The target is a proteasome subunit beta from Cryptophyceae, possibly one domain of it: MDHLLGLVGDGYALVAADRNVNHSIIAVKHDEDKILKLDNSKLLGCVGELGDTKNFSEYVQKNMALYALRNGCHLSTHAAAHFVRGEIAHAIRHSPKMCNMILVGFDGDSGPSLYHIDYLGGMHRMNYGAHGYGGFFASSLMDRLWRPNMPLEEGIQLMKKAFAEINQRFLVGGATFTLKVVDKDGTRIIDLGEQNNSMQT
The starting binder is an 82-residue minibinder: SKEEDLKLVEKFAKIMRKQFRSIIREYNKNADKKGTSEEERRLDRKGLEGFFFFEFKRFLRALNLDPKDPEYEREFREIFLQ

Predicted starting complex, target first:
Amino acid sequence: MDHLLGLVGDGYALVAADRNVNHSIIAVKHDEDKILKLDNSKLLGCVGELGDTKNFSEYVQKNMALYALRNGCHLSTHAAAHFVRGEIAHAIRHSPKMCNMILVGFDGDSGPSLYHIDYLGGMHRMNYGAHGYGGFFASSLMDRLWRPNMPLEEGIQLMKKAFAEINQRFLVGGATFTLKVVDKDGTRIIDLGEQNNSMQT
Amino acid sequence: SKEEDLKLVEKFAKIMRKQFRSIIREYNKNADKKGTSEEERRLDRKGLEGFFFFEFKRFLRALNLDPKDPEYEREFREIFLQ
């Protein structure tokens, strides 16, 4: 069961996904990165059916790279969102792709954005959003605490609080998550330090 | 056709069943650690089942299928609740 969260702040957008917690020996070796870099200005978080998520996210990445090679420029975040949605909507009637996604990006003319895209082809531009059953609890927290133009550190703290809310209800607080940011300077991983002790005692 | 649509419902139900079973395994592991009561576990399972039935109705609407059609619901239930 995978959770995906995102939010928009002052000049940046964040996306985060949980890592698989050890359920088997595979999970001990597992460092699943569910947040794919599409290009230097876009990140795609993708959760759901494992084969679908990997295959679909790589398909999107390859097609966007091909577009950039052919045209000498990258898609805008909005255009990338429509491409992703179009592929999901086409698939629902043929071979459904069970992928839930958050696309975040930074465009020089319009700044940061977030698109919430579900496996049924629903797409909404949002300031924050979530996927996963536990995402209902994270969304409730964000409804109360999210504010426009949050400095990056405040956005990071809100994401930490949101994942703590999920872990409190679904998992004993051993679950870790990956957090990435996109801004005018590109994409990067946010170093969270040791997560096992962060929200416990 | 109805036959093709029922095949899509079957595929969806199998995927939802797999996800439901995975979530229940992780939930039970956590509930064992916490000592969650059997009554609380029963209510949480029922809530999770309700979530998946809601997702099923969303799936039918996305295909422009009648969410009140008992044949689709029967097909989903027979697979999901296995």

The starting binder lays two helices against the target. Helix 1 runs past target residues Met1, Glu49, Met98 and Tyr119, and its far end reaches Gln168, Leu171 and Val172. Helix 2 covers Tyr133, Tyr119 and Leu120, then ends near Ile92 and Arg93. The site is mostly greasy and aromatic, with a few charges around it: Glu49, Arg93 and Asp118. Every structure and every outcome described here was computed by a prediction model; none was measured in the laboratory.

The first substitution was R58E, in helix 2. Arg58 formed a salt bridge with the target's Asp118 and lay against Leu120. Predicted affinity fell steeply, and the starting design remained the best so far. The model no longer settled on a confident placement for this mutant, so its contacts can't be read. The likely reason is charge: a glutamate facing Asp118 would replace attraction with repulsion.

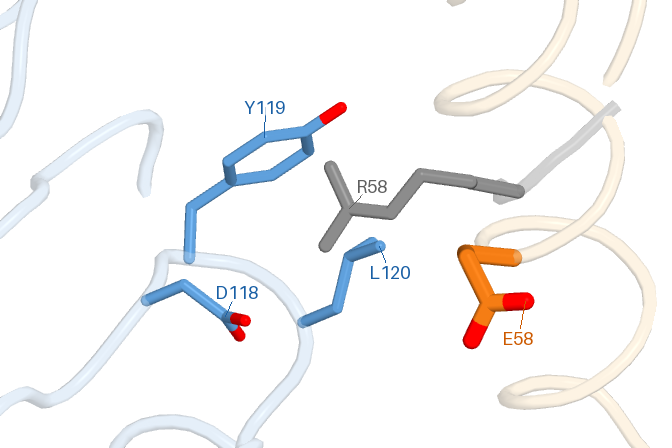
Close-up of R58E, with the old side chain in gray, the new one in orange and target residues Asp118, Tyr119 and Leu120 in blue. Dashes in these pictures mark polar contacts in a single prediction; the text follows the consensus of the predictions, so the two can differ.

N30H changed a residue toward the end of helix 1, where Asn30 rested against the target's Leu171 and Val172. The substitution was predicted to make almost no difference to binding, and the best design so far kept its asparagine. His30 still lay against Leu171 but no longer against Val172. Perhaps the larger ring made up for the lost neighbor, though the contacts don't settle it.

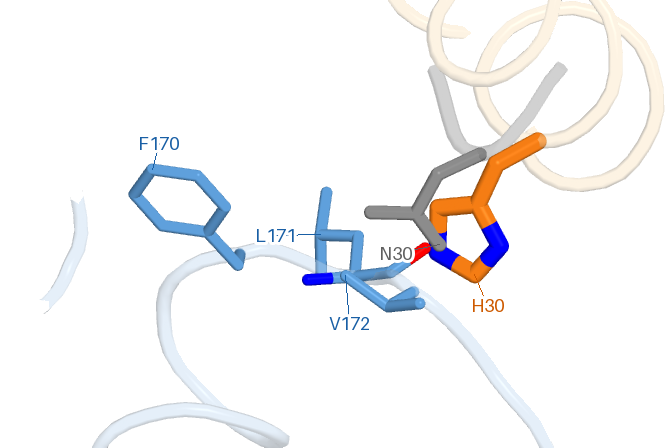
Close-up of N30H, with target residues Phe170, Leu171 and Val172.

G47N fell near the start of helix 2, where Gly47 sat at the edge of the target's Tyr133 with very little contact. The mutant was predicted to bind better, and it became the best design so far. Its contacts don't explain why: Asn47 grazed Tyr133 much as the glycine had, and elsewhere the binder's Phe59 lost its packing against Leu120. One possibility is that asparagine, less flexible than glycine, steadied the binder itself.

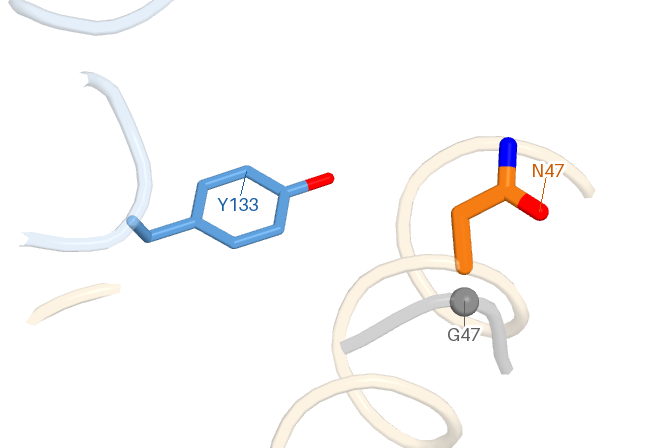
Close-up of G47N, with target residue Tyr133.

K34L came at the far end of helix 1, where the side chain of Lys34 hydrogen-bonded to the backbone of the target's Gln168. The predicted effect was negative, and Lys34 stayed. Leu34 lay against Leu171 instead, and at a distance the salt bridge between the binder's Asp5 and the target's Arg93 disappeared. A leucine side chain can't hydrogen-bond, so the new greasy contact probably didn't repay the polar one.

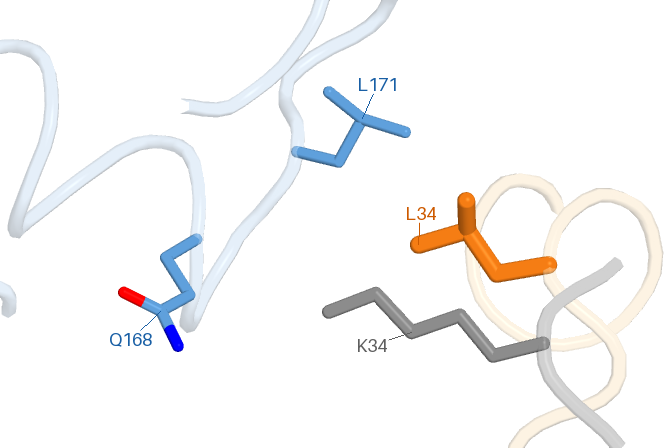
Close-up of K34L, with target residues Gln168 and Leu171.

S22R replaced a small polar residue in the middle of helix 1 with a long, positively charged one. Ser22 had no lasting contact with the target. Predicted affinity hardly moved, and the serine was kept. Arg22 found no lasting partner either, which fits the flat result.

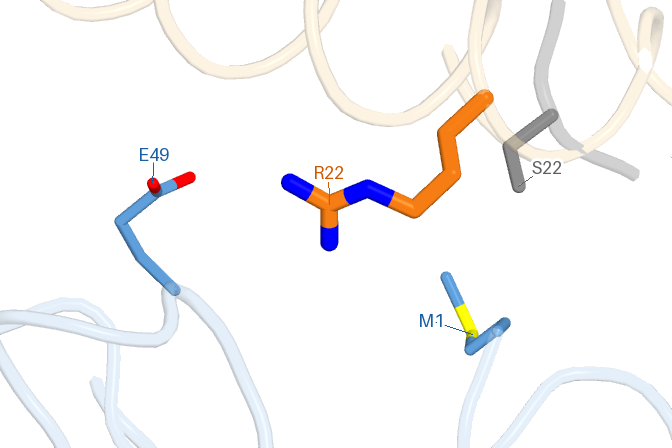
Close-up of S22R, with target residues Met1 and Glu49.

F51E was made in helix 2, where Phe51 packed against the target's Tyr133. This mutant was predicted to bind worse, so the best design so far was unchanged. Glu51 made only slight contact with Tyr133. Other binder residues picked up neighbors, Leu8 against Pro96, Ile23 against Tyr133 and Glu55 against Tyr119, while Gln19 lost a hydrogen bond to Glu49. Those gains evidently didn't compensate, probably because a charged side chain is a poor stand-in for an aromatic ring beside a tyrosine.

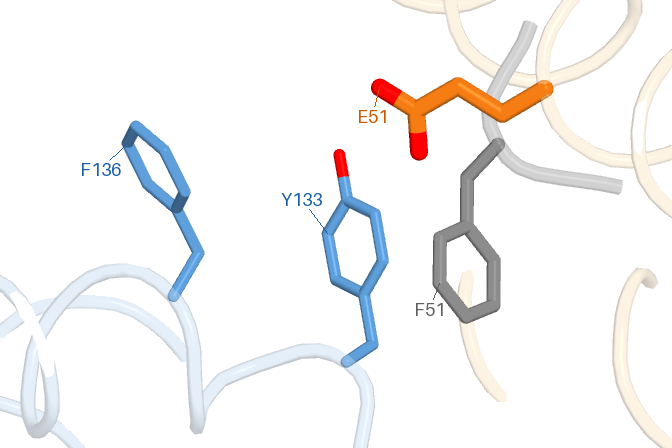
Close-up of F51E, with target residues Tyr133 and Phe136.

L63F was next, near the end of helix 2. The side chain of Leu63 sat against the target's Ile92 and Arg93, and its backbone hydrogen-bonded to Arg93. Predicted affinity dropped by a large margin, and Leu63 was retained. Again the model gave no placement it was confident in, so there are no contacts to compare. Phenylalanine is as greasy as leucine but bulkier, so size is the likelier problem.

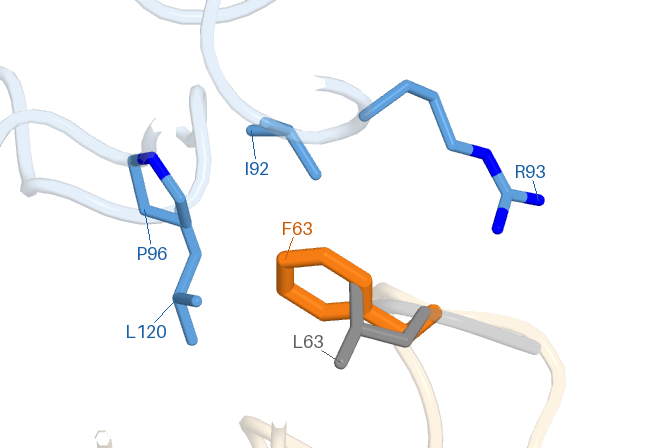
Close-up of L63F, with target residues Ile92, Arg93, Pro96 and Leu120.

L48F put the same kind of ring at a different place in helix 2, where Leu48 packed against the target's Tyr133. The substitution was predicted to be close to neutral, and the leucine stayed. Phe48 kept Tyr133 and added Phe170, while the binder's Leu8 gained contact with Arg93. The extra contacts brought no clear predicted benefit, and the structure doesn't show why.

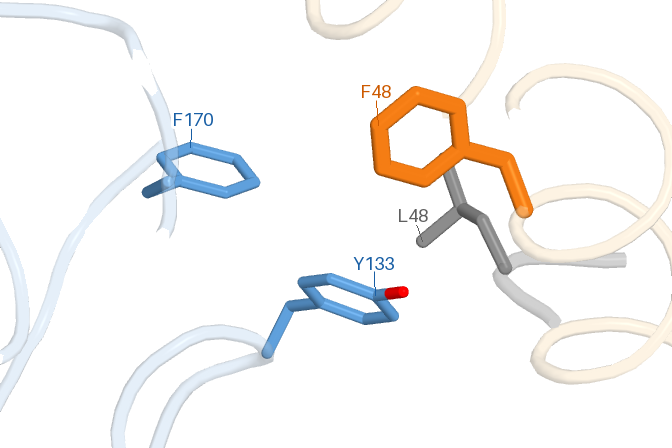
Close-up of L48F, with target residues Tyr133 and Phe170.

D44F lay close to the start of helix 2. Asp44 had no lasting contact with the target. The predicted effect was strongly positive, and the mutant became the best design so far. Phe44 packed against both Tyr133 and Phe170. The likely reason is that an aromatic side chain suits these two aromatic neighbors, where the charged aspartate had found nothing to hold.

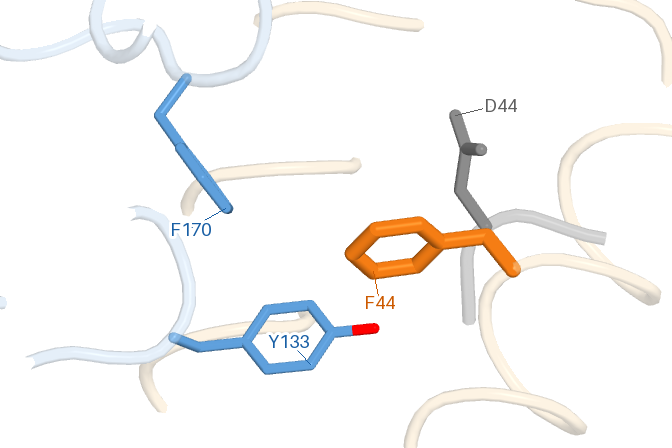
Close-up of D44F, with target residues Tyr133 and Phe170.

I15W enlarged a greasy residue in helix 1. Ile15 packed against the target's Glu49 and Met98. The mutant was predicted to bind better still, and it took over as the best design so far. Trp15 kept both neighbors and added Tyr119. Nearby, the binder's Lys11 gained a side-chain hydrogen bond to the backbone of Pro96 and contact with Met98, while Phe12 let go of Met98. The larger aromatic surface of tryptophan probably helped by reaching more of the site.

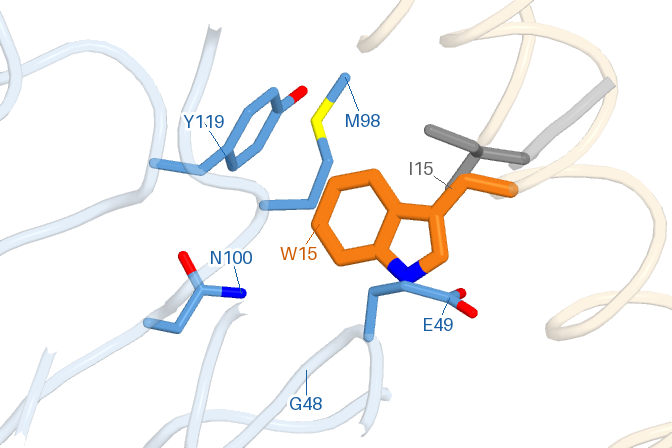
Close-up of I15W, with target residues Gly48, Glu49, Met98, Asn100 and Tyr119.

L8I swapped two side chains of the same size and greasiness near the start of helix 1. Leu8 packed against the target's Arg93 and Pro96. Predicted affinity fell, and Leu8 was kept. Ile8 held on to Arg93 but lost Pro96, and farther along the helix the binder's Tyr27 lost its packing against Phe170. Since size and polarity barely changed, the different branching of isoleucine is the probable cause.

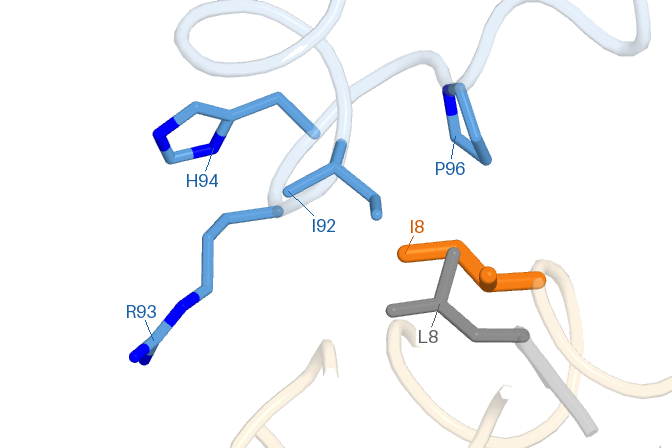
Close-up of L8I, with target residues Ile92, Arg93, His94 and Pro96.

F59V trimmed a large ring in helix 2 to a small greasy side chain. Phe59 made only light contact with the target's Leu120. The mutant was predicted to bind better, and it became the best design so far. Val59 packed against both Tyr119 and Leu120. Around it, Phe12 gained Pro96 and Met98, Lys11 lost its hydrogen bond to the backbone of Pro96 and its contact with Met98, and Leu63 lost its packing against Arg93. A smaller side chain may simply fit better here, though the neighboring shifts could also have contributed.

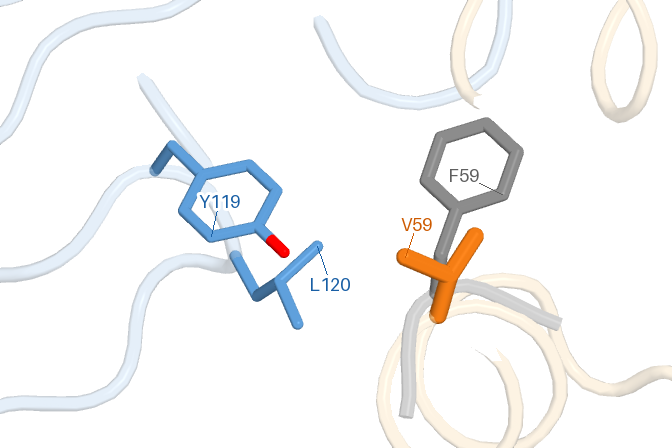
Close-up of F59V, with target residues Tyr119 and Leu120.

L63Y returned to the end of helix 2. Leu63 now packed against the target's Ile92, with its backbone still hydrogen-bonded to Arg93. The substitution was predicted to weaken binding, and the leucine remained. Tyr63 stayed against Ile92 and its side chain hydrogen-bonded to the backbone there, but the backbone bond to Arg93 was gone. Elsewhere Lys33 gained Val172, while Asp5 lost its salt bridge with Arg93, Leu8 its contact with Arg93, and Lys11 its contact with Pro96. As with phenylalanine, the bulk of the ring is a plausible culprit.

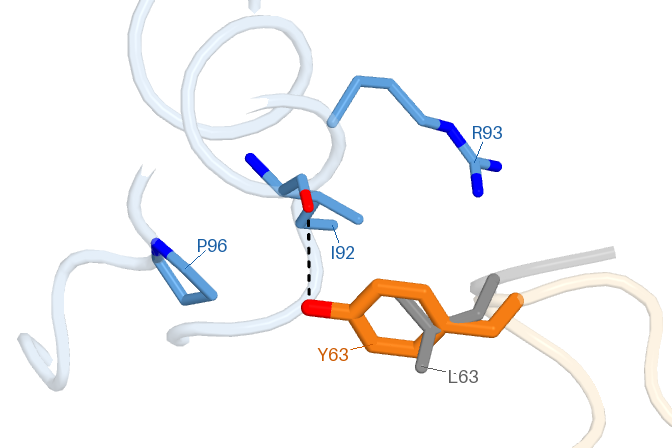
Close-up of L63Y, with target residues Ile92, Arg93 and Pro96.

K11V exchanged a long charged residue in helix 1 for a short greasy one. Lys11 lay against the target's Pro96. Predicted affinity stayed about level, and the lysine was kept. Val11 made only faint contact with Pro96 and Met98. Its greasier character may have offset its shorter reach.

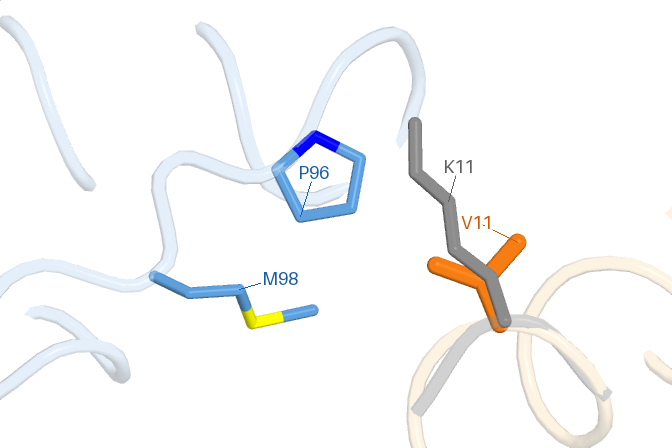
Close-up of K11V, with target residues Pro96 and Met98.

M16Q, also in helix 1, replaced a greasy side chain with a polar one of similar length. Met16 made slight contact with the target's Tyr119. The mutant was predicted to bind about as well as its parent, so Met16 stayed. Gln16 hydrogen-bonded to Tyr119, and the binder's Glu55 also came to pack against that tyrosine. The new hydrogen bond may have done little more than replace the greasy contact.

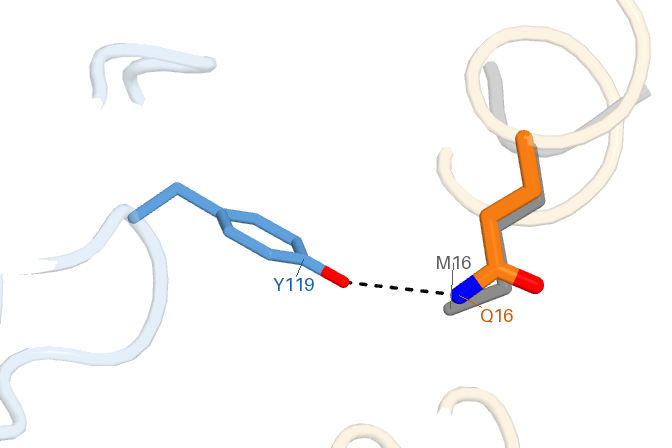
Close-up of M16Q, with target residue Tyr119.

The best design overall therefore carries G47N, D44F, I15W and F59V, and it is predicted to bind far better than the starting binder: SKEEDLKLVEKFAKWMRKQFRSIIREYNKNADKKGTSEEERRLFRKNLEGFFFFEFKRVLRALNLDPKDPEYEREFREIFLQ

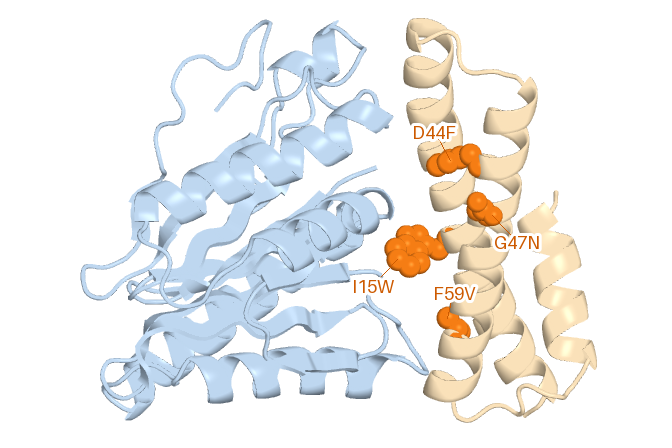
The whole final complex, with the target in pale blue, the binder in pale orange and the side chains that differ from the start as orange spheres.

The predictions favor a binder that meets this target's greasy, aromatic surface in kind and keeps its few polar anchors. Around Tyr133 and Phe170, they favor aromatic rings at positions 44 and 51; a negative charge did worse at both, while position 48 accepted leucine or phenylalanine about equally. In helix 1, a broad tryptophan at 15 suits Glu49, Met98 and Tyr119, and leucine at 8 is preferred to isoleucine beside Arg93 and Pro96.

Size matters at the far end of helix 2. Valine is favored over phenylalanine at 59, against Tyr119 and Leu120, and leucine at 63, where both larger rings were predicted to do worse beside Ile92 and Arg93. Among the polar anchors, a positive charge at 58 should face Asp118, never a negative one, and lysine at 34 should keep its hydrogen bond to the backbone of Gln168. Asparagine at 47 is favored over glycine, for reasons the contacts leave open.

Positions 11, 16, 22 and 30 tolerated the single changes tried there, so they look less decisive, though one substitution each is thin evidence. What to avoid is clearer: charge in the aromatic patch, matching charges at Asp118, and extra bulk at 63. Whether any of these designs truly binds remains unknown.